Biochemist: The target is a flavodoxin family protein from an unclassified Sphingomonas: MAAGDERTRRITLISGSARTDGHTGALVAYLSGKLGARAQHVDLSTLTVAPFDYARHDDRDDFRSVVTMMLESQDIVFATPVYWYAMSAPLKAFFDRLTDLLLDPVDRTSGRALAGRSVWLLATGADRSMPPGFEVPFKRTARYFRMVWRQSFYVEWINGAPLPPAGRAEMDKLANLIIAQ

The starting binder is an antibody Fv: VH: DVQLQESGPSLVKPSQTLSLTCSVTGDEVELGHWSWIRKFPGNRLEYMGYVILEGITGYNPSLKSRISITRDTSKNQYYLDLNSVTTEDTATYYCANDPFDYWGQGTLVTVSA VL: DIVLTQSPATLSVTPGNSVSLSCRASQSIDKYLHWYQQKSHESPRLLIKYASELHSGIPSRFRGRGRGTRFRLSINSVETEDFGMYFCQQTRTNNLTFGGGTKLEIK

Predicted starting complex, target first:
């Protein structure tokens, strides 16, 4: 966590990629630069978040640490490439693990504490637009935990190209909306 | 304000199924934890179970073979079914949210022939 | 199952005096112990959550303390509206359990 004014809004950027996808990471790096010391970044591809398991409740992986970072922030940004019309596998694994916040007697307190925090979505892909319905799992999950769904952002980014100016414009808009809150 | 209200029969015969409804206002049954608790004569409270996201349930092991808790999000209600009741199931039945800051008024159910 | 043992079963007190109610868990439940009041013909009312956190709207004369296996509920200067049943409840495990209760009655 970067040093900053404790009374300013804090933001957790949670990104996931199934492999070395530079696009999502690059967008998050740009956005993080715009948000400055307010932002902290979680790259799920560098962490261990085991798949959800009804039978296993002794988790010594990174799931709880990510939830703790979310609880330190007023704004949560989920960042993901579009893989097969859906979020990346690492991000989906994290979402599945949110079930622990409903079922685990200790973690249930953390689940209730998410209420009121803002949720934003950043997606990127090679198509011109985000797939219809892509945001539904994010909106419904946010609503379930009584978080406030804000909006989604999509950046068309073709493999092999530099970060498009439109992508920077979308990230500037997202940063400004978060800060203006 | 969140309000919960139990409804159902006050008298059930042994071996029948006890069926109760909890109607919720001021909140959505689709969201959160929704529980059933009962109080026996003599003031003993027993947690029966809950229903949450997508109909996932958890039941008191002592009731597991006889209990079903379901929900209907379109009616904003959730339900208790307790099969094969005996006179030992006579109790006041409460619906409540988790973390139990809202309770229904309770409904007395007597099991007798 | 985690057994919660409340003592005494009945506690008689003159209004204005202070009392302390005990709840003991059969194994450690850390801070996951909650206290409820139930008056005649009413539903249970949450008083204290997580051993020591006063629930919204509950008078400050109520105080909870404890951790692990031993917990107490204190009522400073008991008022006439405080008489009734008091229950402890644990949420450390998914099989939630309640104590047997303490009846607080006028001396």
């Amino acid at each position: 966590m970067a040093a900053g004014d404790e009374r300013t809004r804090r933001i957790t950027l949670i990104s996931g990629s199934a492999r070395t996808d530079g696009h999502t990471g690059a967008l998050v790096a740009y956005l993080s630069g715009k948000l400055g010391a307010r932002a902290q970044h979680v790259d799920l591809s560098t962490l261990t978040v085991a798949p959800f398991d009804y039978a296993r409740h002794d988790d010594r992986d990174d799931f709880r640490s990510v939830v703790t970072m979310m609880l330190e922030s007023q704004d949560i940004v989920f960042a993901t490439p579009v893989y097969w019309y859906a979020m990346s596998a690492p991000l989906k694994a994290f979402f599945d693990r949110l079930t622990d916040l409903l079922l685990d007697p200790v973690d249930r307190t953390s689940g209730r504490a998410l209420a009121g925090r803002s949720v934003w979505l950043l997606a990127t892909g090679a198509d011109r637009s985000m797939p219809p319905g892509f945001e539904v799992p994010f909106k419904r999950t946010a609503r379930y935990f009584r978080m406030v769904w804000r909006q989604s952002f999509y950046v068309e980014w073709i493999n092999g190209a530099p970060l498009p100016p439109a992508g920077r414009a979308e990230m500037d808009k997202l940063a400004n909306l978060i800060i203006a809150q | 304000d969140v309000q919960l209200q139990e409804s159902g029969p006050s008298l059930v015969k042994p071996s029948q199924t006890l069926s109760l409804t909890c109607s919720v206002t001021g909140d959505e049954v689709e969201l959160g934890h929704w529980s059933w608790i009962r109080k026996f004569p003599g003031n003993r409270l027993e947690y029966m179970g809950y229903v949450i996201l997508e109909g996932i349930t958890g039941y008191n092991p002592s009731l597991k073979s006889r209990i079903s808790i379901t929900r209907d999000t379109s009616k904003n209600q959730y339900y208790l079914d307790l099969n094969s009741v005996t006179t030992e199931d006579t109790a006041t039945y409460y619906c409540a949210n988790d973390p139990f800051d809202y309770w229904g008024q309770g409904t007395l159910v007597t099991v007798s022939a | 199952d985690i057994v919660l043992t409340q003592s005494p079963a009945t506690l008689s007190v003159t209004p204005g005096n202070s009392v302390s109610l005990s709840c003991r868990a059969s194994q450690s439940i850390d801070k996951y112990l909650h206290w409820y009041q139930q008056k005649s013909h009413e539903s249970p009312r949450l008083l204290i959550k997580y051993a020591s956190e006063l629930h919204s709207g509950i008078p400050s004369r109520f105080r909870g303390r404890g951790r692990g296996t031993r917990f107490r509920l204190s009522i400073n200067s008991v008022e006439t509206e405080d008489f009734g049943m008091y229950f402890c409840q644990q949420t450390r495990t998914n099989n939630l359990t309640f104590g047997g209760g303490t009846k607080l009655e006028i001396k």

What is the site like?

Structural biologist: It is mostly helical and rich in arginine. I number each chain sequentially, marking binder residues HC or LC for heavy or light chain and leaving target residues unmarked. HC D27, HC E28 and HC E30 pair with R146, R143 and R140, and HC D98 with R108 and R112. CDR-H2 covers hydrophobic L102, L103 and Y144, while the LC meets P105 and V106. All structures and binding changes here are computed, with no measurement to confirm them.

Biochemist: What about L to R at HC position 53, with Y to W at LC position 32?

Structural biologist: That candidate ranks far lower than its parent, the starting design. In the parent, HC L53 rests against L102 and Y144, and LC Y32 against V106. A charge or a larger ring may fit these surfaces poorly, but no reliable pose emerges to show which.

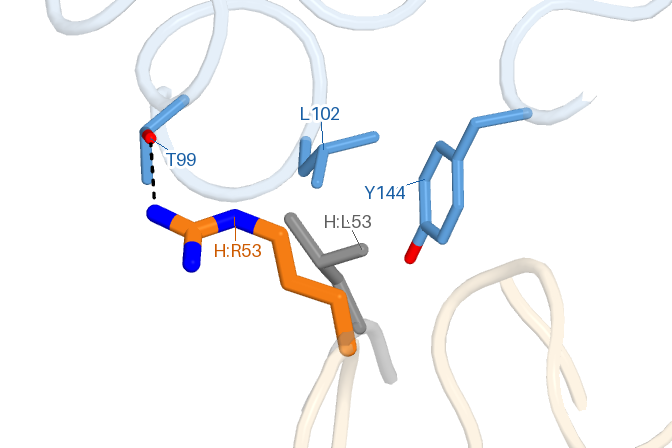
L to R at HC position 53 is shown with the old side chain gray, the new one orange, and target T99, L102 and Y144 blue. Only one of the repeated predictions is pictured each time, with dashes for its possible hydrogen bonds; a bond that most other predictions lack is treated as absent in the text.

Biochemist: And I to F at HC position 52, with L to D at LC position 96?

Structural biologist: Predicted affinity is much lower, and the binder's placement is uncertain. HC I52 originally touches L102 and L103, whereas LC L96 in CDR-L3 has no stable target contact. An acid may be hard to accommodate there, though this pair cannot establish that.

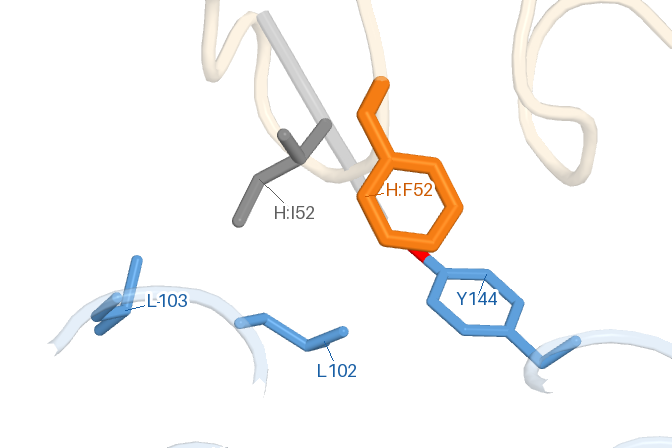
I to F at HC position 52 appears beside L102, L103 and Y144.

Biochemist: How about D to G at HC position 27 and I to V at HC position 52?

Structural biologist: They come out far behind in the prediction. Glycine removes the acid that pairs with R146, and valine offers less surface to L102 and L103. Without a trustworthy pose, either remains a possible cause.

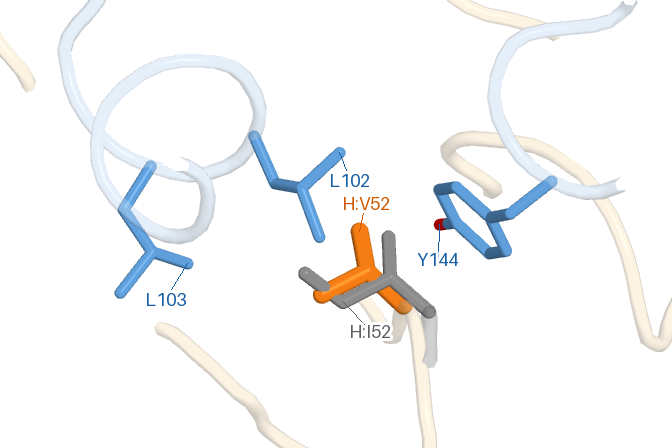
I to V at HC position 52 is drawn with L102, L103 and Y144.

Biochemist: What of H to Y at HC position 33, plus D to I at HC position 98?

Structural biologist: The pair is predicted to be very harmful. In the parent, HC H33 in CDR-H1 hydrogen-bonds to R108, and HC D98 in CDR-H3 forms salt bridges with R108 and R112. The new geometry is unresolved, but isoleucine cannot balance those charges, which plausibly contributes.

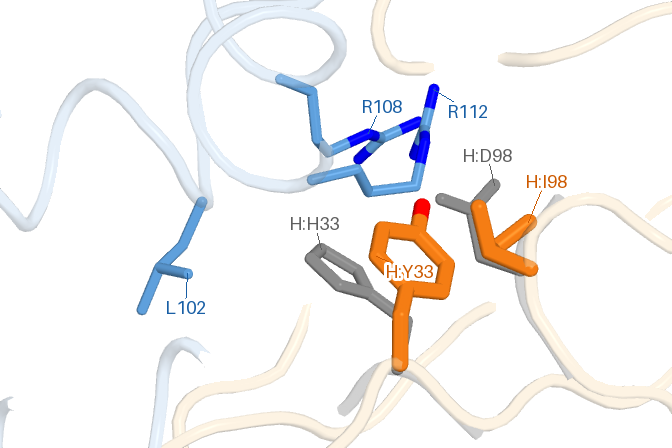
H to Y at HC position 33 and D to I at HC position 98 are laid onto the parent's pose beside L102, R108 and R112.

Biochemist: And L to F at HC position 53?

Structural biologist: It is predicted to be neutral, so the parent stays. The ring keeps leucine's contacts with L102 and Y144 and reaches T99, while its backbone hydrogen-bonds to Y144. Either hydrophobic side chain apparently suffices, and extra contacts need not bring a gain.

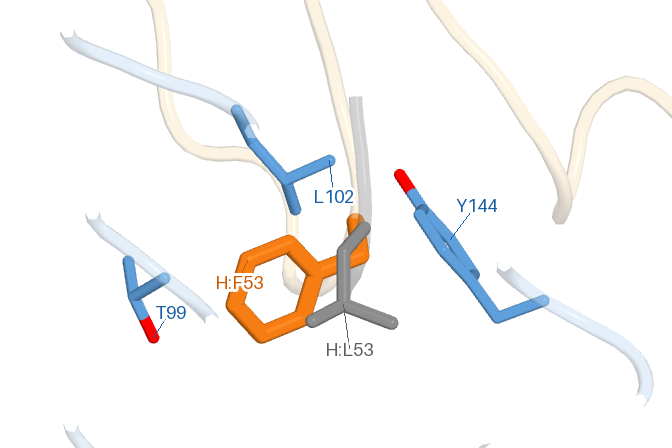
L to F at HC position 53 is shown among T99, L102 and Y144.

Biochemist: What happens with Y to Q at HC position 50 and Y to W at LC position 50?

Structural biologist: The candidate ranks much lower, with no dependable pose. HC Y50 normally lies against L103, and LC Y50 in CDR-L2 hydrogen-bonds to T109 and R112. Losing the first one's ring or the second one's hydroxyl could matter.

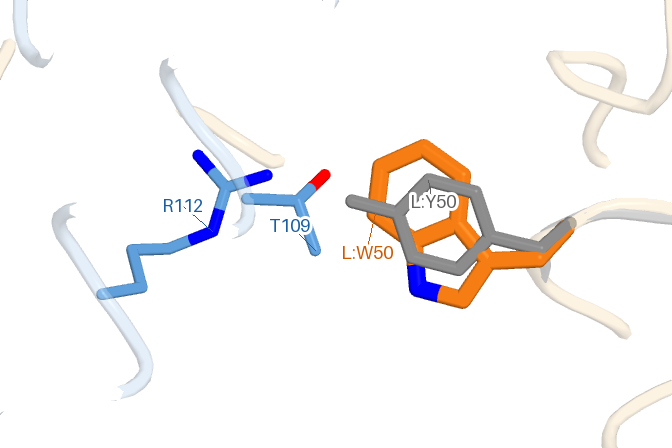
Y to W at LC position 50 is laid onto the parent's pose near T109 and R112.

Biochemist: How does D to E at HC position 98 fare?

Structural biologist: It comes out ahead in the prediction and becomes the parent. Glutamate keeps the salt bridges to R108 and R112 and also lies against R108, which gains a hydrogen bond from HC Y50. The extra methylene probably lets the same charge meet these arginines more comfortably.

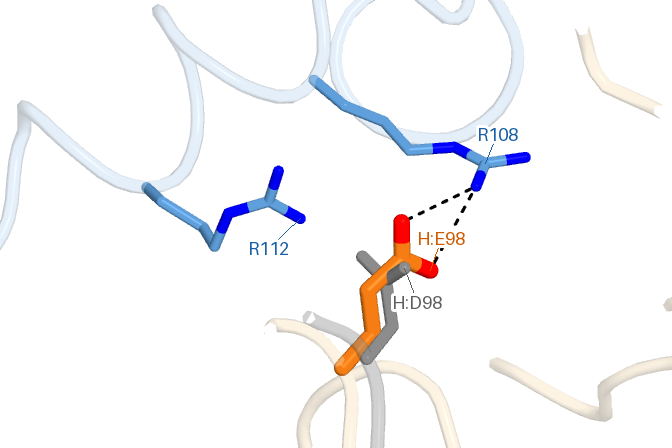
D to E at HC position 98 appears with R108 and R112.

Biochemist: What about D to G at HC position 27, with E to R at HC position 28?

Structural biologist: Together they are predicted to be strongly deleterious. CDR-H1 gives up the acids paired with R146 and R143 and gains a positive charge. Repulsion is a reasonable inference, although no convincing complex is modelled.

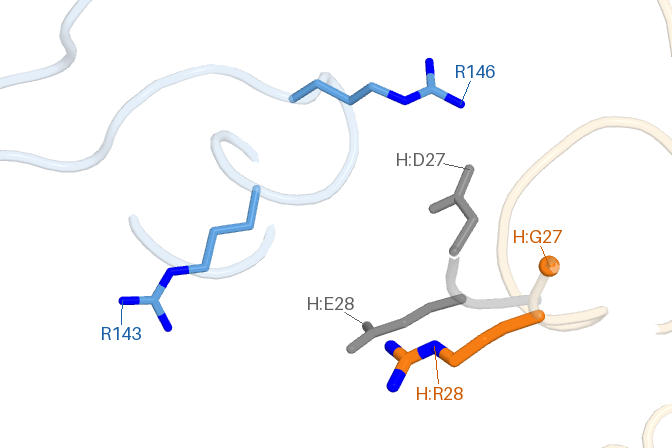
D to G at HC position 27 and E to R at HC position 28 are drawn with R143 and R146.

Biochemist: And Y to N at LC position 50, with N to M at LC position 94?

Structural biologist: Predicted affinity is lower. The short LC N50 loses tyrosine's hydrogen bonds to T109 and R112. In CDR-L3, LC M94 still touches P105 but lacks asparagine's bonds to R108 and the L103 backbone. HC Y50 also loses its bond to R108, and HC L31 its contact with R146. A thinner polar network may explain the drop.

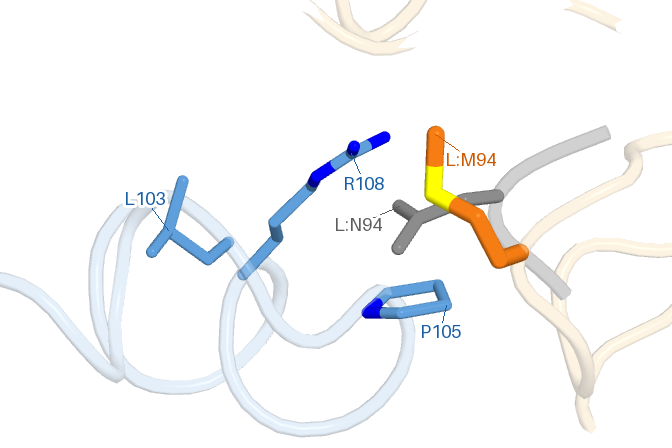
N to M at LC position 94 is shown beside L103, P105 and R108.

Biochemist: What of T to V at LC position 91 and L to M at LC position 96?

Structural biologist: This candidate ranks higher, and both CDR-L3 edits carry forward. LC V91 only grazes P105, as threonine does, but LC M96 settles against that proline, where leucine has no lasting contact. LC R92 gains a salt bridge to D104, while HC Y50 loses its R108 bond and LC Y50 its packing against T109. Flexible methionine may suit the proline ring, but neither edit is isolated.

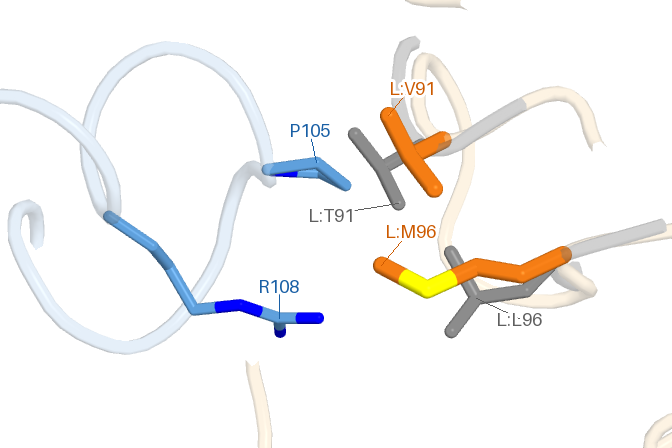
T to V at LC position 91 and L to M at LC position 96 appear with P105 and R108.

Biochemist: How about I to M at HC position 56, with E to D at HC position 98?

Structural biologist: They come out behind in the prediction. In CDR-H2, HC M56 trades a glancing contact with L103 for packing against T99. HC D98 retains the salt bridges and HC L31 gains contact with R143, but LC R92 leaves D104 and LC M96 leaves P105. This fits the earlier preference for glutamate, though methionine may contribute.

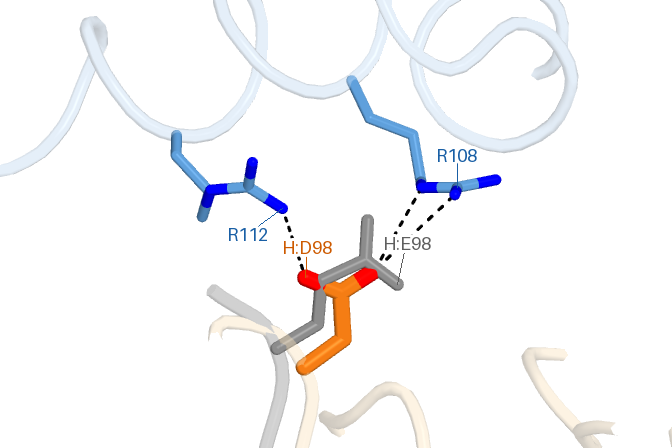
E to D at HC position 98 is drawn beside R108 and R112.

Biochemist: And Y to E at HC position 50, with E to A at HC position 98?

Structural biologist: Predicted affinity is far lower, and the pose is undetermined. HC Y50 only brushes L103 and R108 in this parent, while HC E98 pairs with R108 and R112. Alanine removes that charge, and the new acid apparently cannot stand in, or does harm itself.

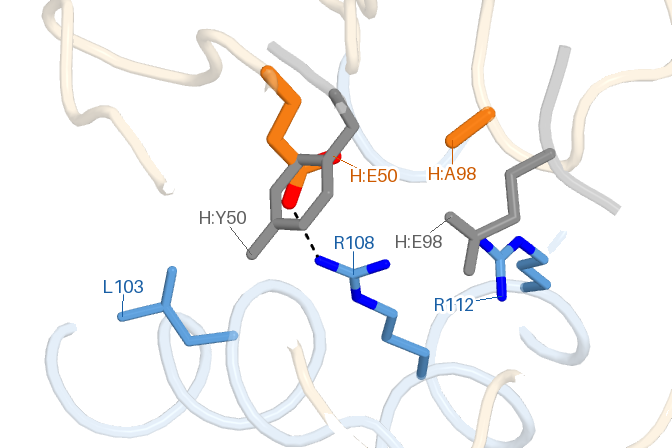
Y to E at HC position 50 and E to A at HC position 98 are shown with L103, R108 and R112.

Biochemist: What happens with I to F at HC position 52 and I to R at HC position 56?

Structural biologist: The pair is predicted to be beneficial and joins the parent. HC F52 covers L102 and L103, where isoleucine covers just L102. HC R56 swaps a faint L103 contact for packing and hydrogen bonding with target Y54. HC Y50 and HC E98 gain contacts with R108, though LC N94 loses its bond to the L103 backbone. Broader coverage and longer reach may both help. Phenylalanine's fit here casts suspicion on LC D96 in the earlier pairing, although the parents differ.

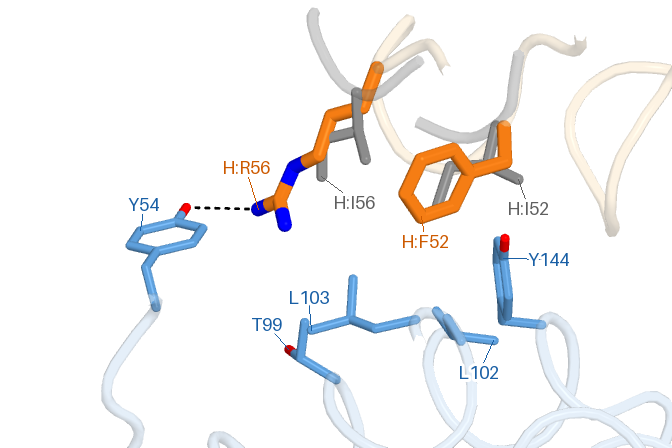
I to F at HC position 52 and I to R at HC position 56 appear among target Y54, T99, L102, L103 and Y144.

Biochemist: What about L to D at HC position 31, with Y to N at LC position 32?

Structural biologist: That ranks far lower, and the binder adopts a different pose. HC L31 lies against Y144 and R146, whereas HC D31 forms salt bridges with K139 and R140 and bonds through its backbone to R143. In CDR-L1, LC N32 loses tyrosine's contact with V106. New charge pairs seemingly cannot replace the lost packing.

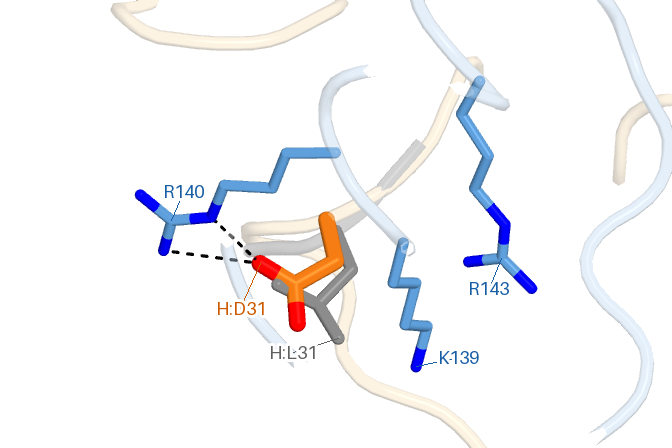
L to D at HC position 31 is shown near K139, R140 and R143, with the parent laid onto the candidate's pose.

Biochemist: Which design leads overall?

Structural biologist: The one carrying HC F52, HC R56, HC E98, LC V91 and LC M96 ranks far higher than the start, with a confidently modelled interface: VH: DVQLQESGPSLVKPSQTLSLTCSVTGDEVELGHWSWIRKFPGNRLEYMGYVFLEGRTGYNPSLKSRISITRDTSKNQYYLDLNSVTTEDTATYYCANEPFDYWGQGTLVTVSA VL: DIVLTQSPATLSVTPGNSVSLSCRASQSIDKYLHWYQQKSHESPRLLIKYASELHSGIPSRFRGRGRGTRFRLSINSVETEDFGMYFCQQVRTNNMTFGGGTKLEIK

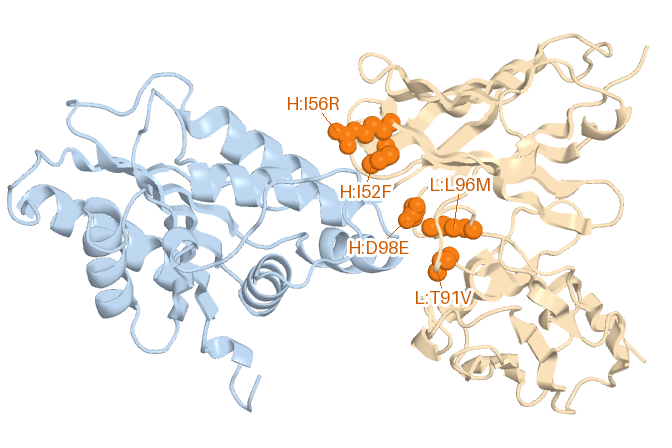
The whole complex shows the target pale blue, the binder pale orange, and side chains that differ from the start as orange spheres.

Biochemist: So what does this target want?

Structural biologist: The predictions favor acids facing its arginines, at HC positions 27, 28, 30 and 98, with glutamate at 98 the only gain traced to a single edit. They favor hydrophobic cover from HC L31, HC F52, leucine or phenylalanine at HC position 53, LC Y32, and LC M96 alongside LC V91. HC H33, HC Y50, LC Y50 and LC N94 supply hydrogen bonds around R108 and R112, while HC R56 reaches target Y54 and LC R92 pairs with D104. With the caution that paired edits share the blame, the predictions argue against removing or reversing those acids, stripping the hydrogen-bonding groups, or putting charges at HC positions 31 and 53 or LC position 96.